User: The target is a DUF3892 domain-containing protein from Bacilli.

Target sequence: MIYADKITFNRGDEKRLETIVRIHLFSTSGEGISGWYYKEDINEWLHENSYKIVVYIDPYPELIPVDGDNVKYVRSSKDDTEEDNLLKLDTYYEKQ

Starting nanobody, numbered sequentially: EVQLVESGGGLVQAGGSLRLSCAASGFTSNIKGDGWYRQAPGKQRVVVASIFRGGSTYYPDSVKGRFTISRDNAKNTVYLQMNSLKPEDTAVYYCAKAYNFLFEEVHWGQGTQVTVSS

Predicted starting complex, target first:
Amino acid sequence: MIYADKITFNRGDEKRLETIVRIHLFSTSGEGISGWYYKEDINEWLHENSYKIVVYIDPYPELIPVDGDNVKYVRSSKDDTEEDNLLKLDTYYEKQ
Amino acid sequence: EVQLVESGGGLVQAGGSLRLSCAASGFTSNIKGDGWYRQAPGKQRVVVASIFRGGSTYYPDSVKGRFTISRDNAKNTVYLQMNSLKPEDTAVYYCAKAYNFLFEEVHWGQGTQVTVSS
Repeated sequence: MIYADKITFNRGDEKRLETIVRIHLFSTSGEGISGWYYKEDINEWLHENSYKIVVYIDPYPELIPVDGDNVKYVRSSKDDTEEDNLLKLDTYYEKQ
Repeated sequence: EVQLVESGGGLVQAGGSLRLSCAASGFTSNIKGDGWYRQAPGKQRVVVASIFRGGSTYYPDSVKGRFTISRDNAKNTVYLQMNSLKPEDTAVYYCAKAYNFLFEEVHWGQGTQVTVSS
């Protein structure tokens, strides 16, 4: 299973799904993926339908690719809360 | 016909550096990522670096901070810069082009020997 547990933003950006820069992934069963990935790479991988990545917050909602007009990004599947669980992850900032 | 040609291997003392190159020809746009793998005698081939189309990279802990993968799209060449080399880095190094994100379907090069003496 592949989990997303951390996200980054650029300093000064509004914290929204579209402004996430990178997402940290880890695997409990796979090799060679633990690390930070640009959201655009993750978006591409999710479109292949061969891969399931879940947010590391109960109930572990799936990441879903979103192709906006000018930005490709990801969201999590809806749960009973109003905020996307991806935005609840531990947050870091890109190096200046 | 597709080809991957590794170069830059050799003998180096511990603490030294090497730069590997992987020149590619004949590949189409269906490649999802590039990687460097290594295989030590009697062991399985394992990843040491990956790079994806959006620029994301992956390194296992054993080489993180010492190895850097990079890509020159104009030359259709992928590089592995290996610094602070250790005897345990001794292996045959292979470049790989992956048709999927998990490197489950891969075209391999023929390999280049790296030997790190203590």

Reply: Every structure and effect on binding described here comes from computation, not experiment.

User: What does G54->A/F101->M/L102->Q/F103->G do to the binder?

Reply: In CDR2, the G54 backbone hydrogen-bonds to target D41. In CDR3, F101 rests against target I2, I33, W45 and Y51, L102 also meets Y51, and F103 has no lasting contact. Predicted affinity falls sharply. The variant has no reliable pose, so contacts cannot show which swap is responsible.

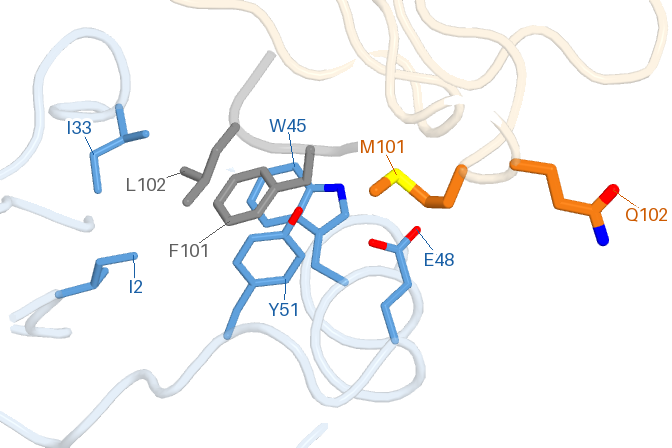
F101->M/L102->Q overlaid on the earlier pose, with old side chains gray, new ones orange, and target I2, I33, W45 and Y51 blue. Only one of the repeated predictions is pictured each time, with dashes for its possible hydrogen bonds; only those that persist from model to model count as bonds in the text.

User: What about S29->D/L102->F?

Reply: Binder S29 makes no stable contact, while L102 leans on target Y51. Predicted affinity falls, so the starting sequence remains the working design. D29 stays unengaged, and F102 spreads over target I2, E31, I33, W45 and Y51, but binder F101 loses its packing against I33 and Y51. The neighboring rings may compete for one patch.

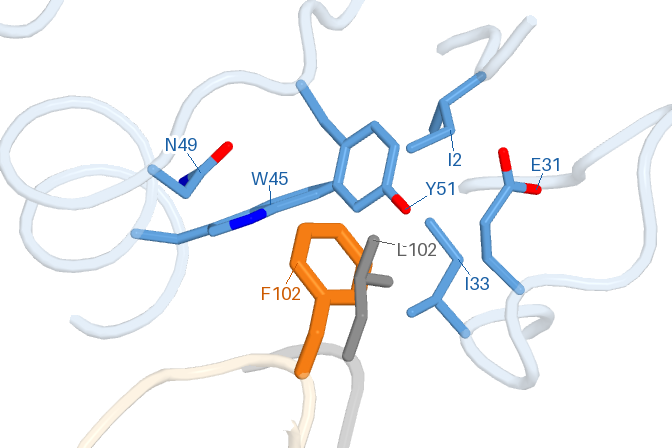
L102->F beside target I2, E31, I33, W45 and Y51.

User: And G54->H/L102->T?

Reply: These replace the glycine bonded to target D41 and the leucine against target Y51. Predicted affinity holds about level, and neither swap is kept. H54 retains the backbone bond, packs along target E40, D41 and E44, and hydrogen-bonds to E44, while T102 meets target S50. Binder F101 trades packing against target I33 and Y51 for E44 and E48, so gains and losses may cancel.

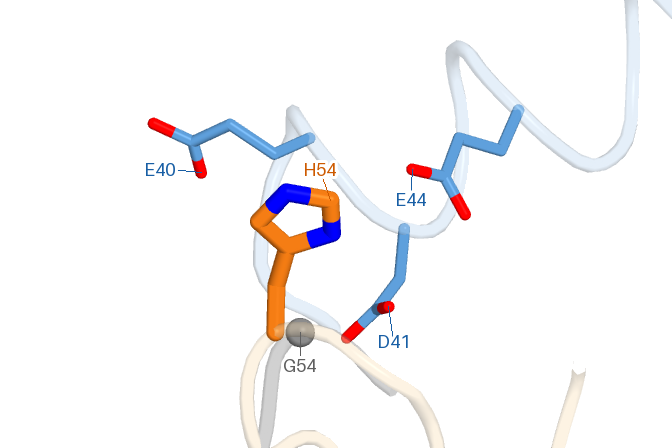
G54->H with target E40, D41 and E44.

User: How does K32->V/G54->A/S56->T/E104->D fare?

Reply: Binder K32 forms a salt bridge with target E48, G54 bonds to target D41, and E104 grazes target Y51. S56 sits against target Y37 and hydrogen-bonds to D41 and the Y38 backbone. There is a steep fall in predicted affinity, with no dependable pose. Losing the salt bridge or crowding the serine's site could explain it, but neither is isolated.

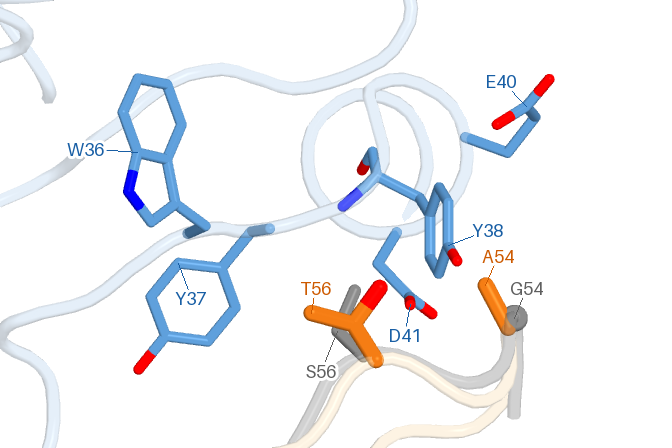
S56->T/G54->A placed on the earlier pose near target Y37, Y38, E40 and D41.

User: What happens with just G54->A/F101->M?

Reply: Again, G54 bonds to target D41, and F101 covers target I2, I33, W45 and Y51. Predicted affinity rises, and this becomes the working design. A54 keeps its backbone bond and adds packing against target E40, while binder F52 and R53 gain contacts with target D41. M101 retains target W45 and a backbone bond to Y51. CDR2 may now sit better on the helix, though either swap could contribute. The comparison also implicates L102->Q, F103->G or both in the first variant's fall.

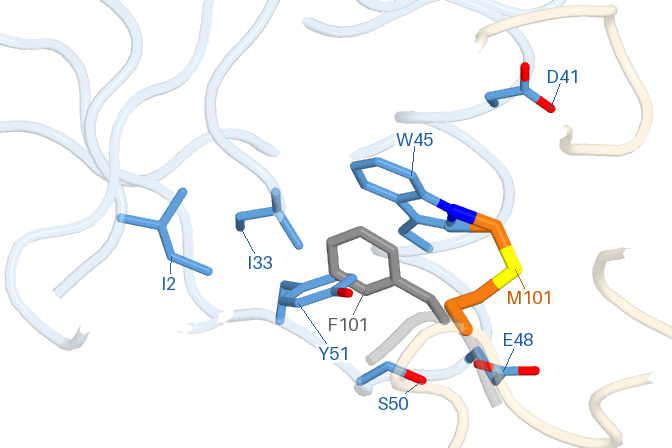
F101->M among target I2, I33, W45, E48 and Y51.

User: From there, what does R53->N/A54->K do?

Reply: Both old residues bond through their backbones to target D41; R53 also forms a salt bridge with target E44, and A54 touches target E40. Predicted affinity is essentially unchanged, so the working design stands. N53 hydrogen-bonds to E44 and K54 lies against E40 and D41, while binder K32 loses a salt bridge to E44. The positive charge moves along the loop without forming a new salt bridge, which may be why nothing is gained.

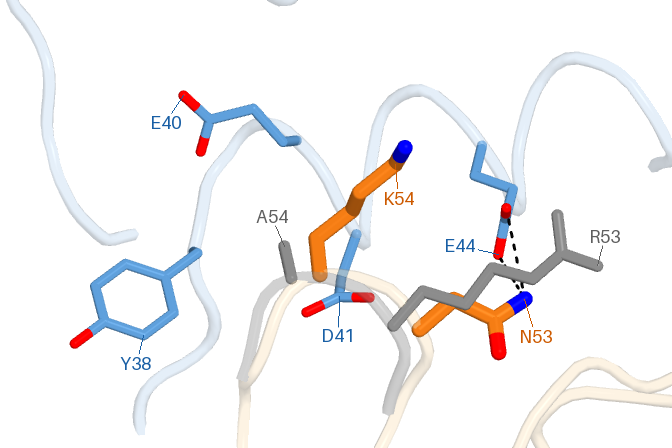
R53->N/A54->K facing target Y38, E40, D41 and E44.

User: And R53->N/G55->Q?

Reply: R53 pairs with target E44, and G55 only brushes target Y38 and D41. Predicted affinity falls a long way, and no convincing pose emerges. Since N53 is tolerated in the previous variant, Q55 is the likelier cause. The loop may need glycine's small size or its unusual backbone angles.

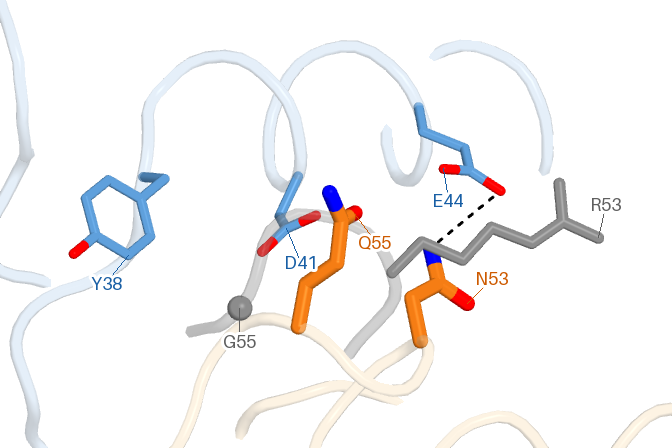
R53->N/G55->Q near target Y38, D41 and E44.

User: What about R53->N/Y58->L?

Reply: Alongside the arginine paired with target E44, this replaces a tyrosine lying on target G32 and I33. Predicted affinity rises, and both swaps enter the working design. N53 hydrogen-bonds to E44, and L58 nestles against target I33, G35 and Y37. Leucine may fit this hydrophobic surface better than the larger, more polar tyrosine, although it is not tested alone.

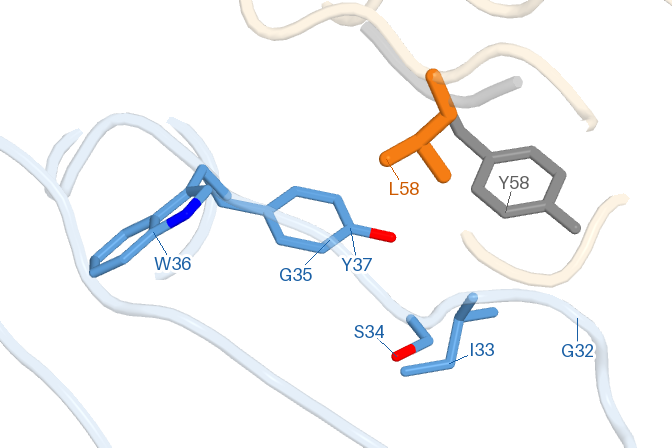
Y58->L along target G32, I33, G35 and Y37.

User: How about N30->G/N100->D/L102->N/V106->A?

Reply: Binder N30 and V106 have no persistent contacts, N100 skims target Y51, and L102 now touches target I33, W45 and Y51. The result is a rise in predicted affinity, and all four swaps carry forward. The pose shifts: N102 hydrogen-bonds to target S50, K32 regains its salt bridge with target E44, and A54 and S56 pack against target Y38 and D41, respectively. D100 lands near target E48, normally an unfavorable pairing of like charges. The new seating may outweigh that cost, but no single swap can take the credit.

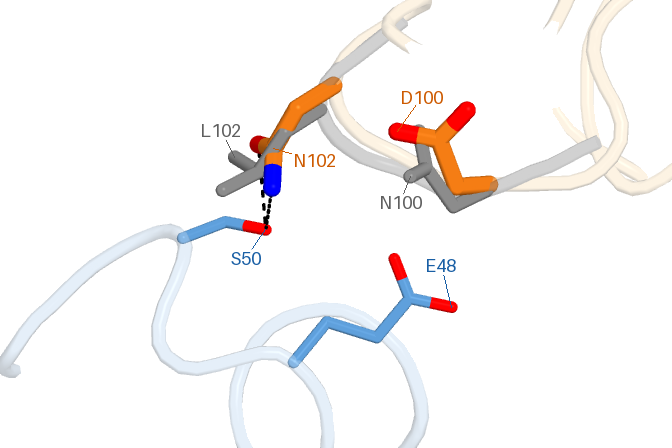
L102->N/N100->D by target E48 and S50, with the old binder overlaid on the new pose.

User: What comes of N53->R/A54->W/S56->I/N102->S?

Reply: Binder N53, A54 and S56 all bond to target D41, and N102 bonds to target S50. Predicted affinity falls heavily, leaving no trustworthy pose. Isoleucine removes the serine hydroxyl and adds bulk, making it a plausible cause, though the large tryptophan could also interfere.

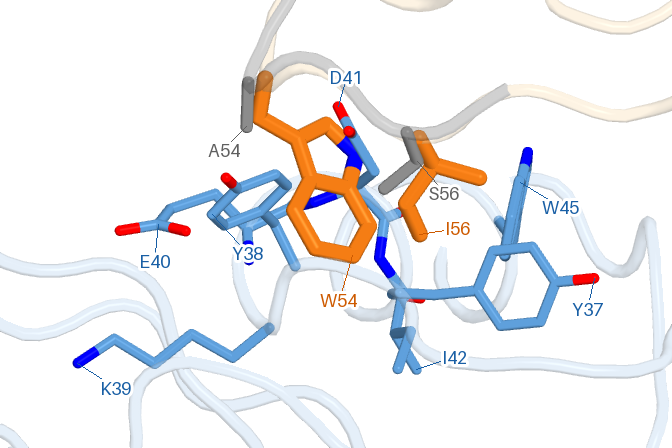
S56->I/A54->W set on the earlier pose beside target Y37, Y38, E40 and D41.

User: And F52->I/T57->Q?

Reply: F52 presses against target D41 and W45, whereas T57 hardly reaches target Y37. This brings a large fall in predicted affinity, and the binder cannot be placed with confidence. Losing the aromatic ring beside W45 seems the likelier reason, given the threonine's marginal contact.

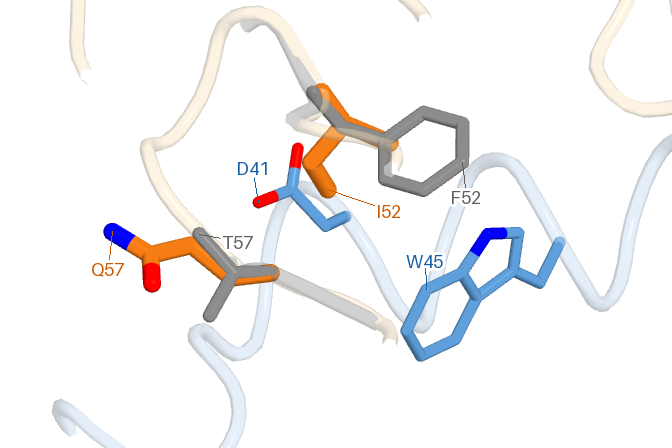
F52->I/T57->Q mapped onto the earlier pose with target D41 and W45.

User: What does G55->K/L58->W do?

Reply: The G55 backbone bonds to target D41, and L58 fits against target I33, Y37 and W45. Predicted affinity falls far below that of the working design. With no reliable pose, crowding is only an inference, but both swaps add considerable bulk next to the target.

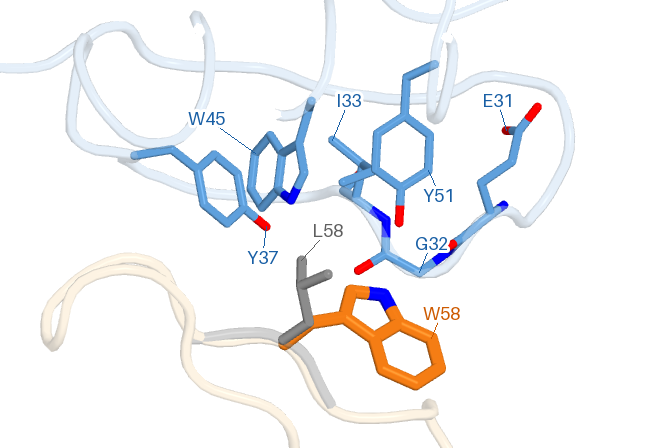
L58->W superimposed on the earlier pose near target I33, Y37 and W45.

User: How does F52->W/S56->T/Y59->R/N102->G compare?

Reply: F52 contacts target D41 and W45, S56 bonds to target Y38 and D41, Y59 grazes target G32, and N102 bonds to target S50. Predicted affinity falls sharply, and the pose is unresolved. S56->T also appears in an earlier steep fall, hinting that keeping a hydroxyl is not enough, but other swaps accompany it both times.

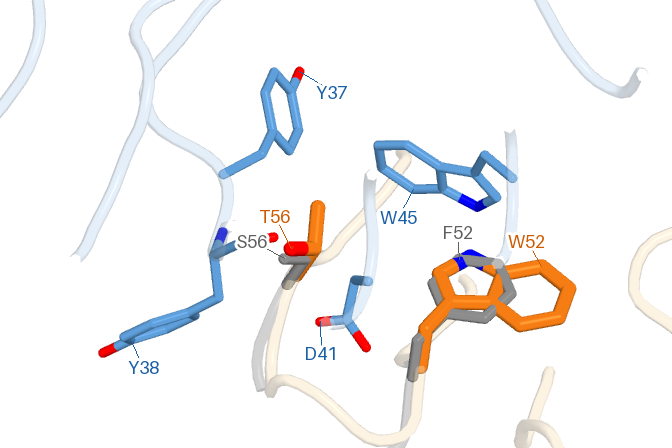
S56->T/F52->W on the earlier pose among target Y37, Y38, D41 and W45.

User: What about F52->D/N53->S/G55->L/S56->D?

Reply: All four old residues contact target D41, and F52 also meets target W45. The fall in predicted affinity is large, with no credible pose. The new aspartates would plausibly be repelled by the acidic helix, and the loop loses its aromatic ring and glycine as well.

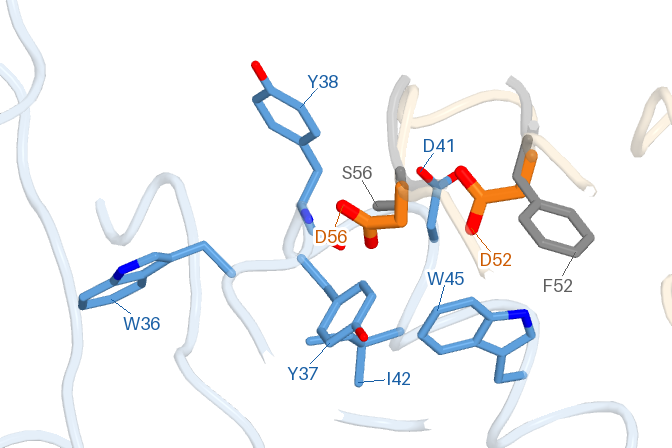
S56->D/F52->D overlaid on the earlier pose by target Y37, Y38, D41 and W45.

User: And G55->I/S56->M?

Reply: Both old residues hydrogen-bond to target D41, with S56 also holding the target Y38 backbone. Predicted affinity falls steeply, and no clear pose forms. These larger hydrophobic side chains cannot replace the hydroxyl and may keep the loop's backbone away from D41.

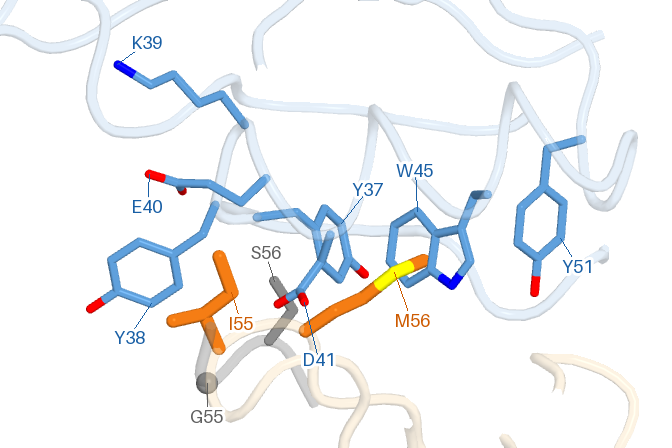
S56->M/G55->I placed on the earlier pose near target Y37, Y38 and D41.

User: What happens with D100->N/N102->Y?

Reply: D100 sits near the like-charged target E48, and N102 bonds to target S50. Predicted affinity falls by a wide margin. The pose shifts, with N100 brushing target Y51 and Y102 covering target I2, I33 and Y51. Binder F52 and N53 gain contacts, but K32 loses its bridge to target E44, and A54 and S56 lose packing against target Y38 and D41. Those losses reverse earlier gains, suggesting that the overall seating matters more than relieving the charge clash.

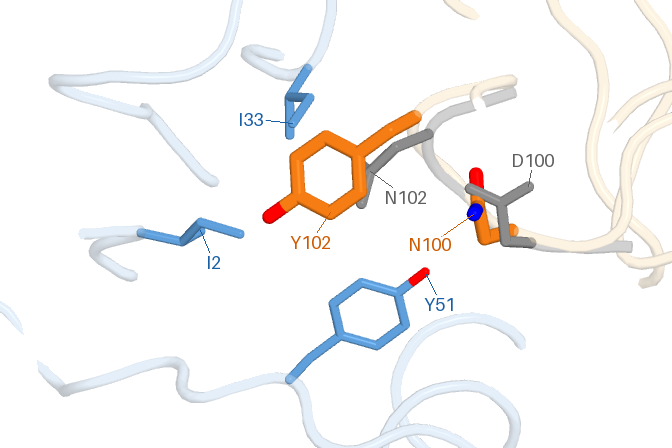
N102->Y/D100->N with target I2, I33 and Y51, the old binder superimposed on the new pose.

User: Which design is best overall, and what does this target want?

Reply: The best carries N30->G/R53->N/G54->A/Y58->L/N100->D/F101->M/L102->N/V106->A. Its predicted affinity is far above that of the start, and its interface is modelled with confidence.

Final sequence: EVQLVESGGGLVQAGGSLRLSCAASGFTSGIKGDGWYRQAPGKQRVVVASIFNAGSTLYPDSVKGRFTISRDNAKNTVYLQMNSLKPEDTAVYYCAKAYDMNFEEAHWGQGTQVTVSS

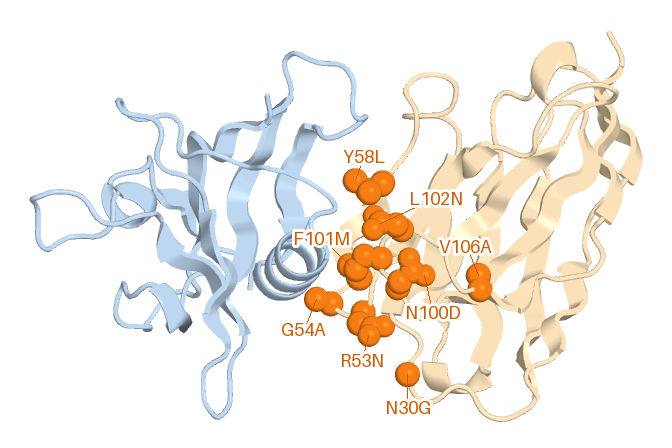
The final complex, with the target pale blue, the binder pale orange and side chains that differ from the start as orange spheres.

The predictions favor a CDR2 whose backbone at positions 53 to 56 hydrogen-bonds to target D41, with glycine at 55 and a serine at 56 that also bonds to the target Y38 backbone. Positions 53 and 54 accept more variety. On either side, they favor phenylalanine at 52 against target W45 and leucine at 58 against target I33, Y37 and W45.

Beyond that loop, the favored design has a positive K32 pairing with target E44 and E48, a flexible, hydrophobic M101 lying along the helix at target W45, and a polar N102 reaching target S50.

The predictions argue against replacing binder F52, G55 or S56, and against an aromatic ring at 102, even though it adds packing. Every variant with such a swap loses predicted affinity, although each carries other swaps too, so these preferences remain inferences.